A nanobody against an archaeal 2-oxoglutarate oxidoreductase delta subunit

The starting design is a nanobody that sits on the delta subunit of an archaeal 2-oxoglutarate oxidoreductase, using its framework as well as its CDR loops. All structures and outcomes here come from prediction, and real binding may differ.

Target: MSLNQQTQVSTRGKKSFEVLVIKDRCKECSLCIELCPPKILERDSSYNRFGYRPTRVTDNSKCVGCRICEYACPEFAIFVKEVKQ

Starting nanobody: EVQLVESGGGLVQPGGSLRLSCAASGVTSYYYFMGWFRQAPGKGREFVATHMDEGDGYRTNYADSVKGRFTISRDNAGNSVYLQMNSLRAEDTAVYYCLFVGDDKYDDDPMPAYWGQGTQVTVSS

Computed backbone of the complex, before any changes:
Amino acid sequence: MSLNQQTQVSTRGKKSFEVLVIKDRCKECSLCIELCPPKILERDSSYNRFGYRPTRVTDNSKCVGCRICEYACPEFAIFVKEVKQ
Amino acid sequence: EVQLVESGGGLVQPGGSLRLSCAASGVTSYYYFMGWFRQAPGKGREFVATHMDEGDGYRTNYADSVKGRFTISRDNAGNSVYLQMNSLRAEDTAVYYCLFVGDDKYDDDPMPAYWGQGTQVTVSS
């Protein structure tokens, strides 16, 4: 082990985020899926009660908290909130 | 820390044009996403236009309300994004914010998202 290669510790804070989908509001426009930078959103295989396949989150741990999905959704069906650790 | 600086806002008559710019300062990360959002008084922030990186073929997306009137572009270095706004209307009045989402080169760090401070666009006769 080289002792001289570990001279600095990152002080970057880590924040966690949760993506919440209100499935019955979603009308399958797919804009949130297309715009998500970590690509963690996809179309669900299940249908909501209005016959649409809503957005589902594939890996919430990769959400970066940008809120692009929230601000892009015309139906107000998807939201991002910070989770305290 | 990266800071984003928007510019190019102002007062313009209906039918006029403005060009917004947003530049990242500091050490440059690779940016997967660059975009413009806006917030009118008393309303929530809404999506306007986005520009993806080379890995997504530099794909662009526009809100329906601006299609055909607004054009997003970026510089070759990937540190600046622009919004050309033509045929402006009163409903385009808002504070416009840019957003960059990049990659931190350290494996254990999150993918950071950077917002600008906003630039005012006012469309009034």

Numbering is sequential along each chain. The binder's framework residues Phe37, Arg45, Phe47 and Trp115 gather around target Tyr71, and Phe47 also covers target Leu31, Leu35 and Ala72. CDR1 rests on target Pro37 and Ile68, CDR2 meets target Leu35 and Lys39, and CDR3 lies across target Pro37, Pro38, Val64, Cys66 and Ile68. Each candidate edits the incumbent, the best binder so far, and is compared with it.

The first candidate changes methionine 52 to isoleucine, glycine 57 to aspartate, methionine 111 to phenylalanine and alanine 113 to aspartate. Met52 touches target Leu35, Met111 target Pro38 and Val64, and Ala113 target Cys66, while Gly57 has no steady partner. The model predicts essentially unaltered binding, so the incumbent stays. In a shifted pose, Ile52 adds target Pro37, Phe111 moves to target Arg12, and Asp113 hydrogen bonds to target Tyr71. Binder Phe47 loses its backbone hydrogen bond to that tyrosine, so gains and losses may cancel.

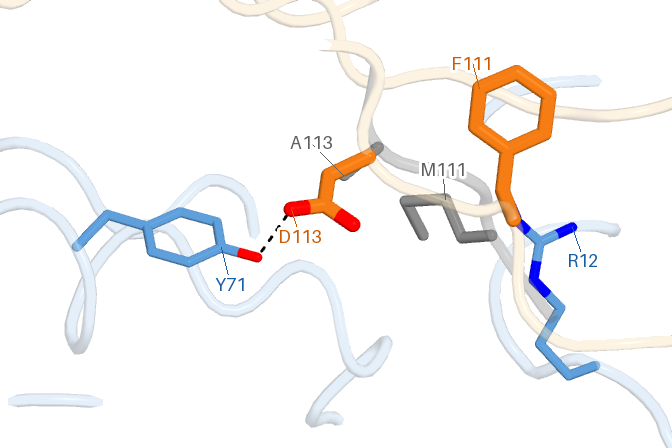
Methionine 111 to phenylalanine and alanine 113 to aspartate near target Arg12 and Tyr71, with old side chains gray, new ones orange and target residues blue. Here and below, any dashes link polar atoms that lie close in one sampled model; the text goes by what most predictions agree on, which may be fewer bonds.

The next candidate repeats methionine 52 to isoleucine and methionine 111 to phenylalanine, adding lysine 105 to leucine and proline 112 to tyrosine at positions without steady contacts. This variant is expected to bind about the same and is set aside. The pose shifts, with Phe111 keeping target Pro38 and Val64 but Ile52 and Tyr112 only grazing the surface. Binder Tyr32 gains a hydrogen bond to the target Pro37 backbone while binder Asp56 loses its salt bridge to target Lys39, probably another even trade.

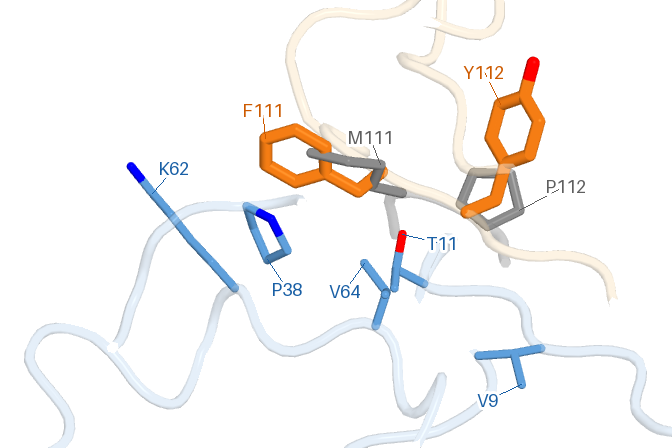
Methionine 111 to phenylalanine and proline 112 to tyrosine near target Thr11, Pro38 and Val64.

Valine 101 to methionine comes with aspartate 109 to glutamine. Val101 rests on target Pro37, and Asp109 has no stable contact. The predicted verdict is reduced binding, and both edits are dropped. The model cannot place this binder reliably, so contacts offer no explanation.

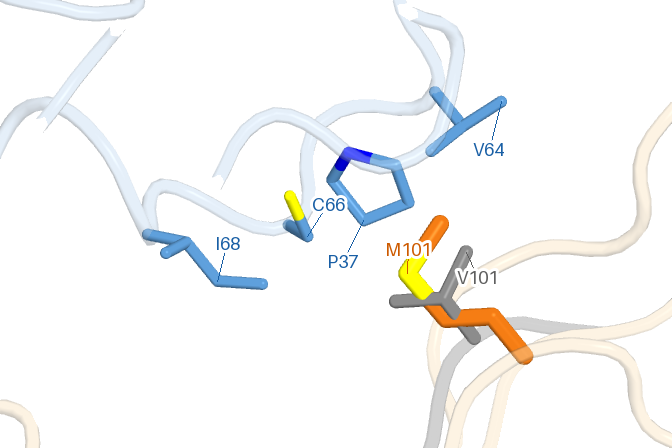
Valine 101 to methionine near target Pro37, Val64, Cys66 and Ile68.

Next are phenylalanine 33 to isoleucine and arginine 59 to tryptophan. Phe33 lies against target Pro37 and Ile68, and Arg59 brushes target Glu34. The pair weakens predicted binding greatly and is discarded. No dependable pose emerges, and either edit could be responsible.

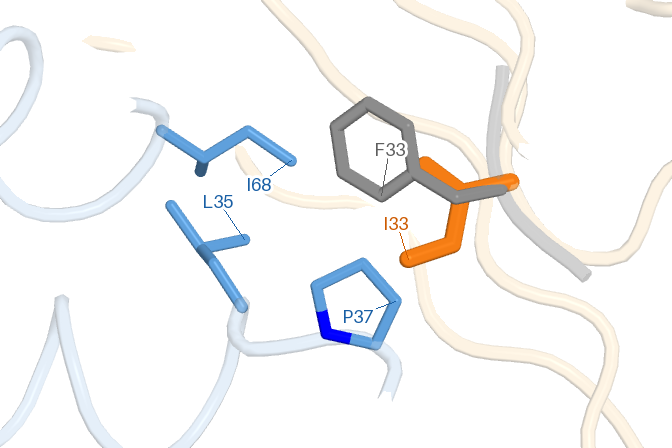
Phenylalanine 33 to isoleucine, overlaid on the earlier pose near target Leu35, Pro37 and Ile68.

Phenylalanine 33 to valine is then paired with leucine 99 to asparagine, where Leu99 covers target Cys66 and Ile68. The model returns severely impaired binding, and the incumbent holds. The pose is again uncertain, but shrinking one side chain and making another polar plausibly strips the hydrophobic cover from target Ile68.

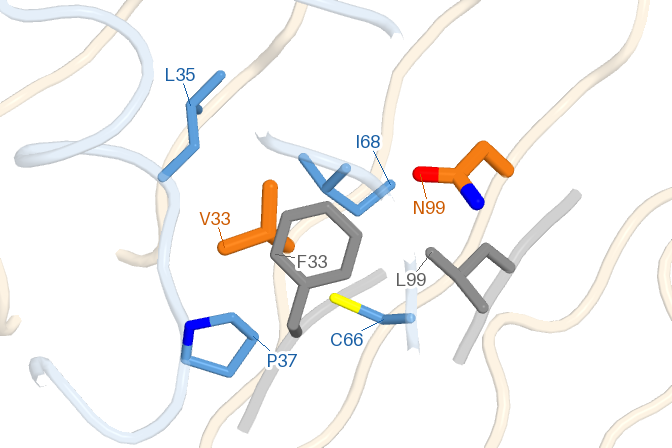
Phenylalanine 33 to valine and leucine 99 to asparagine near target Leu35, Pro37, Cys66 and Ile68.

Another candidate combines glutamate 54 to tryptophan, glycine 57 to aspartate, valine 101 to leucine and alanine 113 to threonine. The first two positions have no steady partners, Val101 touches target Pro37, and Ala113 target Cys66. This one is predicted to bind far better and becomes the incumbent. The pose shifts, and Trp54 spreads over target Pro37, Pro38 and Val64, hydrogen bonding to the Pro37 backbone. Asp57 forms a salt bridge with target Lys39, while Leu101 and Thr113 meet target Cys66. Proline rings stack well against aromatics, which may help, though this candidate cannot apportion the credit.

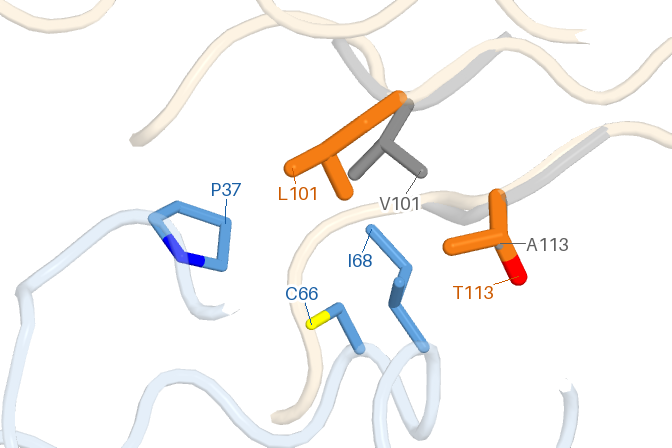
Valine 101 to leucine and alanine 113 to threonine near target Pro37, Cys66 and Ile68.

Arginine 59 to alanine is tried alone. In the new pose Arg59 hydrogen bonds to the backbone of target Glu34, Cys36 and Pro37, and lies against the like-charged target Lys39. The computed verdict is sharply reduced binding, so arginine stays. Alanine reaches nothing, suggesting that those hydrogen bonds outweigh any repulsion.

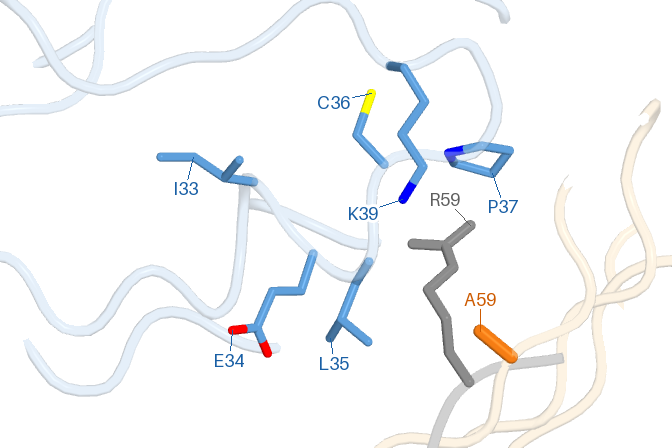
Arginine 59 to alanine near target Glu34, Cys36, Pro37 and Lys39.

Proline 112 to tyrosine returns on its own, at a position still lacking a steady contact. It strengthens predicted binding and is carried forward. Tyr112 finds no steady partner either, so contacts do not explain the gain. Replacing proline may let CDR3 settle differently.

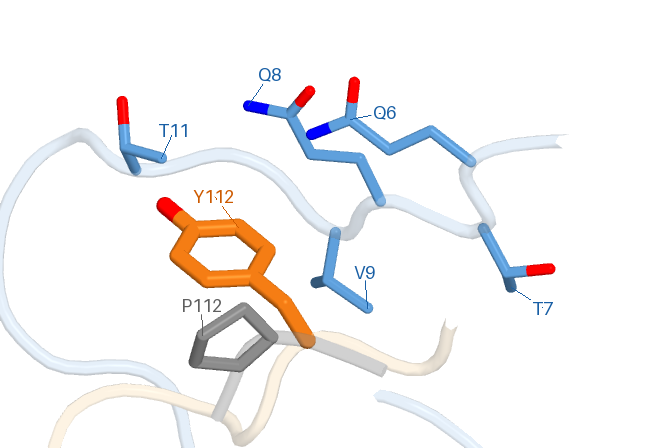
Proline 112 to tyrosine near target Gln6, Thr7, Gln8, Val9 and Thr11.

Then come aspartate 57 to leucine, aspartate 109 to serine, threonine 113 to isoleucine and tyrosine 114 to asparagine. Asp57 pairs with target Lys39, Asp109 skims target Gly13, Thr113 skims target Cys66 and Tyr71, and Tyr114 has no regular partner. The model predicts heavily impaired binding, and none is kept. There is no trustworthy pose, but leucine cannot form the salt bridge, which is one possible cause.

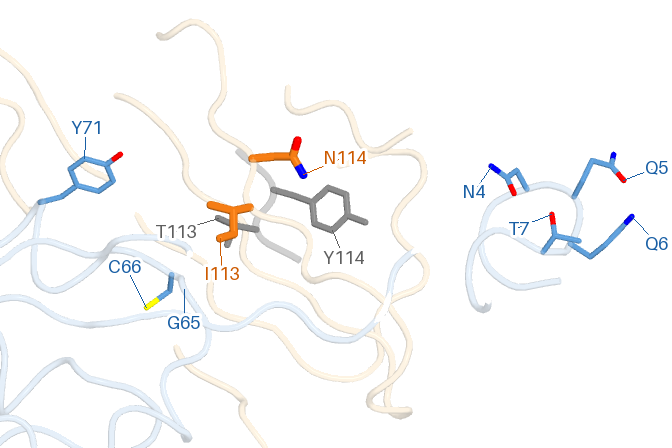
Threonine 113 to isoleucine and tyrosine 114 to asparagine near target Gln5, Gln6, Cys66 and Tyr71.

Methionine 52 to isoleucine now accompanies methionine 111 to tyrosine. Met52 touches target Leu35 and Pro37, and Met111 target Val64. This variant is expected to bind better and takes over as incumbent. The partners are unchanged. Stiffer side chains may fit them more snugly, but neither edit is isolated, and Ile52 appeared earlier in candidates with no net gain.

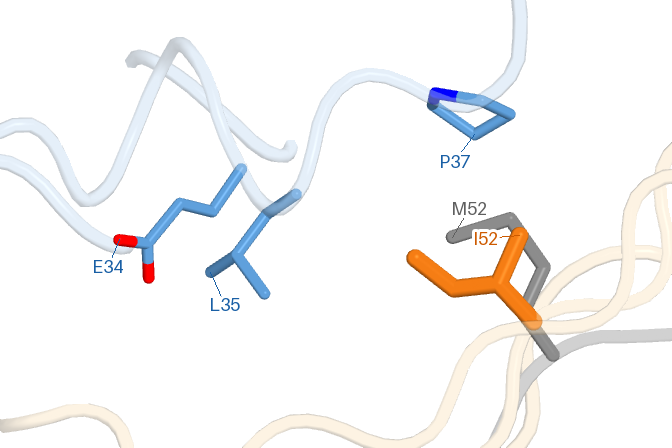
Methionine 52 to isoleucine near target Glu34, Leu35 and Pro37.

The following candidate makes phenylalanine 33 to tyrosine, leucine 101 to histidine, aspartate 108 to tyrosine and threonine 113 to isoleucine. On the target, Phe33 now covers Leu35 and Ile68, Leu101 spans Pro37, Cys66 and Ile68, Asp108 grazes Arg12 and Gly13, and Thr113 meets Cys66. The predicted verdict is much reduced binding, and the incumbent stands. Tyr33 trades target Leu35 for Pro37, and His101 leaves target Pro37 and Ile68 for Val64. Polar groups may sit badly in this hydrophobic center.

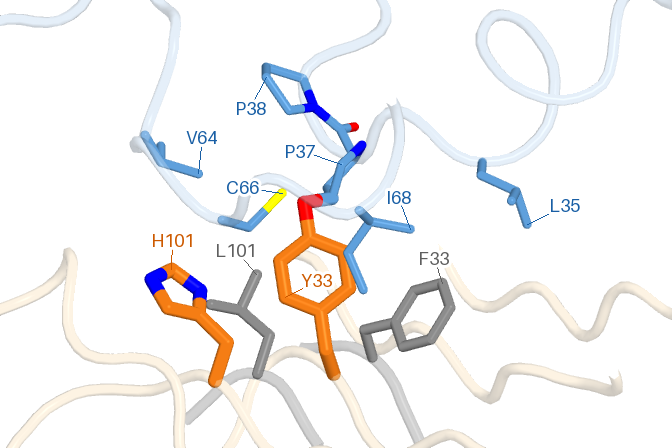
Leucine 101 to histidine and phenylalanine 33 to tyrosine near target Leu35, Pro37, Val64, Cys66 and Ile68.

Phenylalanine 33 to isoleucine, alone this time, replaces the ring on target Leu35 and Ile68. It weakens predicted binding greatly and is not adopted. Ile33 touches target Pro37 and Ile68 but misses Leu35, and binder Ile52 loses target Pro37. Hydrophobicity alone seems insufficient here, and the ring's shape probably matters.

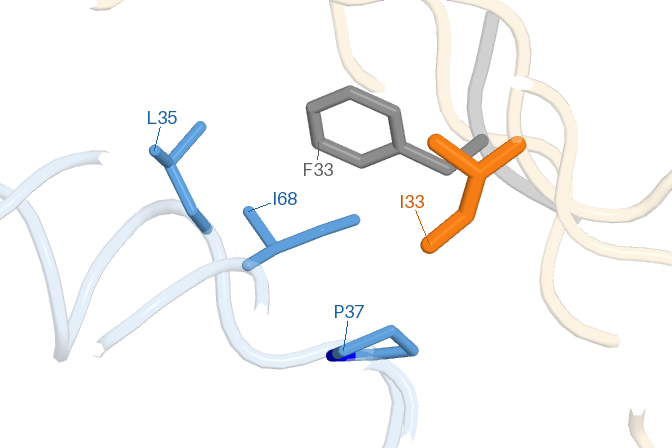
Phenylalanine 33 to isoleucine near target Leu35, Pro37 and Ile68.

Phenylalanine 33 to tryptophan comes with isoleucine 52 to valine, aspartate 109 to lysine and tyrosine 111 to arginine. On the target, Phe33 covers Leu35 and Ile68, Ile52 Leu35 and Pro37, Asp109 Lys15, and Tyr111 Val64. The model gives badly impaired binding, so the set is dropped. With no credible pose, I can only suspect crowding at position 33 or added positive charge near target Lys15.

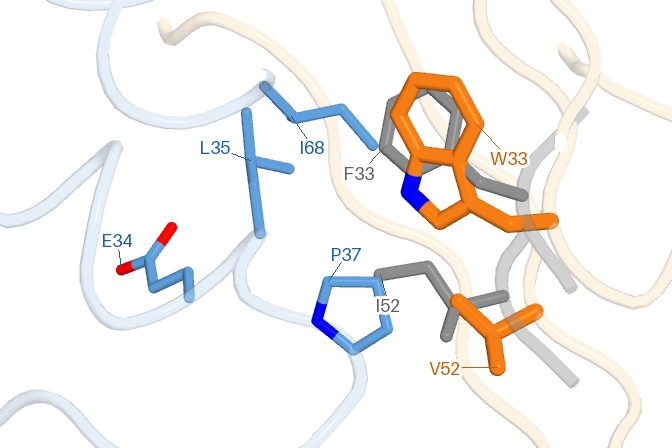
Phenylalanine 33 to tryptophan and isoleucine 52 to valine, overlaid on the earlier pose near target Leu35, Pro37 and Ile68.

Phenylalanine 33 to methionine is combined with threonine 50 to serine, aspartate 108 to serine and tyrosine 111 to alanine. Phe33 and Tyr111 have the same partners as before, while Thr50 brushes target Leu35 and Asp108 target Arg12 and Gly13. This variant is predicted to bind worse and is set aside. Met33 holds only target Ile68, and Ala111 still meets target Val64, presumably burying less of it. Thinner packing is a likely cause.

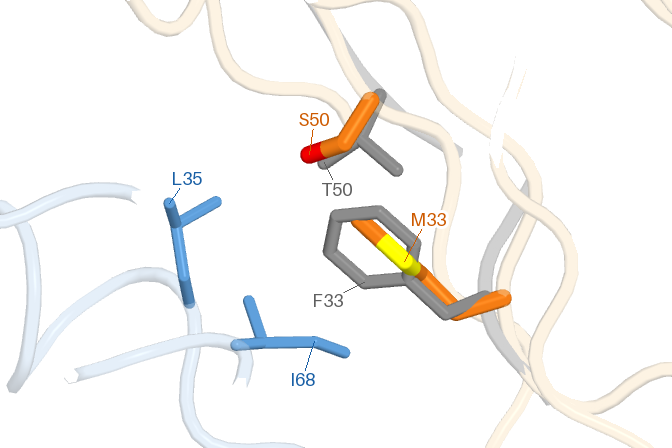
Phenylalanine 33 to methionine and threonine 50 to serine near target Leu35 and Ile68.

Aspartate 108 to tryptophan alters a residue that only skims target Arg12 and Gly13. The computed verdict is roughly unchanged binding, so the incumbent remains. Trp108 lies against both and adds target Lys15, but covering this polar edge apparently earns little.

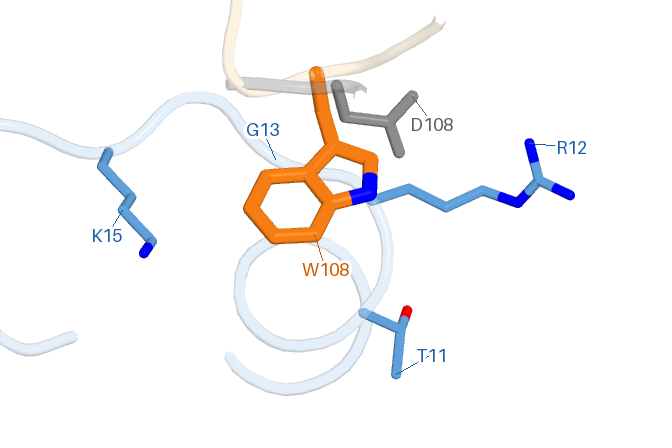
Aspartate 108 to tryptophan near target Thr11, Arg12, Gly13 and Lys15.

Tryptophan 54 to threonine replaces the ring over target Pro37, Pro38 and Val64. It weakens predicted binding drastically, and tryptophan is retained. Thr54 makes no steady contact, the pose shifts, and binder Ile52 and Arg59 both lose their hold on target Pro37. The tryptophan appears to anchor its neighbors too.

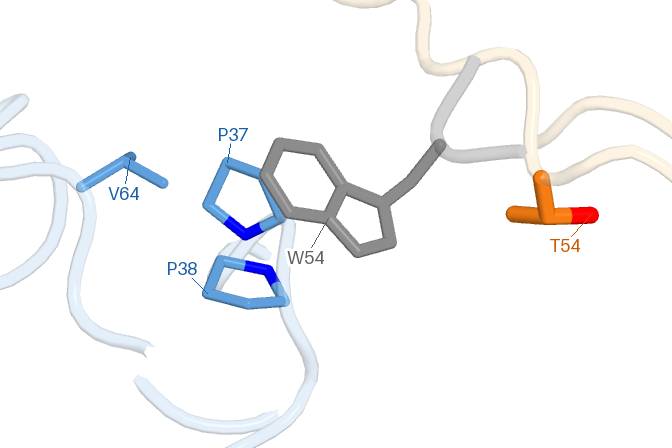
Tryptophan 54 to threonine near target Pro37, Pro38 and Val64.

The best design overall carries Ile52, Trp54, Asp57, Leu101, Tyr111, Tyr112 and Thr113. It is predicted to bind far better than the start, with a confidently modelled interface.

Final nanobody: EVQLVESGGGLVQPGGSLRLSCAASGVTSYYYFMGWFRQAPGKGREFVATHIDWGDDYRTNYADSVKGRFTISRDNAGNSVYLQMNSLRAEDTAVYYCLFLGDDKYDDDPYYTYWGQGTQVTVSS

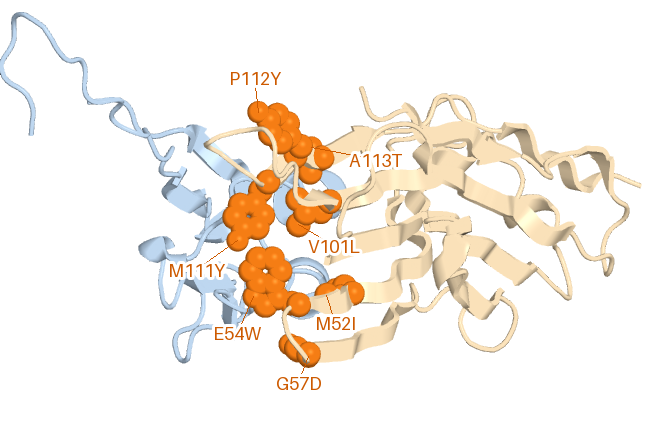
The whole final complex, with the target pale blue, the binder pale orange and side chains that differ from the start as orange spheres.

The predictions favor close hydrophobic cover of target Leu35, Pro37, Pro38, Val64, Cys66 and Ile68, with polar anchors alongside. Single edits make the strongest case for three binder residues: Phe33 on target Leu35 and Ile68, a large aromatic at 54 over the target's prolines, and Arg59 bonding to the target backbone. Tyr112 also helps, for reasons the contacts leave open.

Grouped edits give weaker support to aliphatic side chains at binder positions 52, 99 and 101, an acid at 57 facing target Lys39, and tyrosine at 111 on target Val64. The framework aromatics around target Tyr71 and Leu31 remain in the final interface but were never varied. The predictions argue against replacing Phe33, shortening 54 or 59 and, more tentatively, putting polar groups in the hydrophobic center. Extra bulk toward target Arg12 and Lys15 brings no expected gain.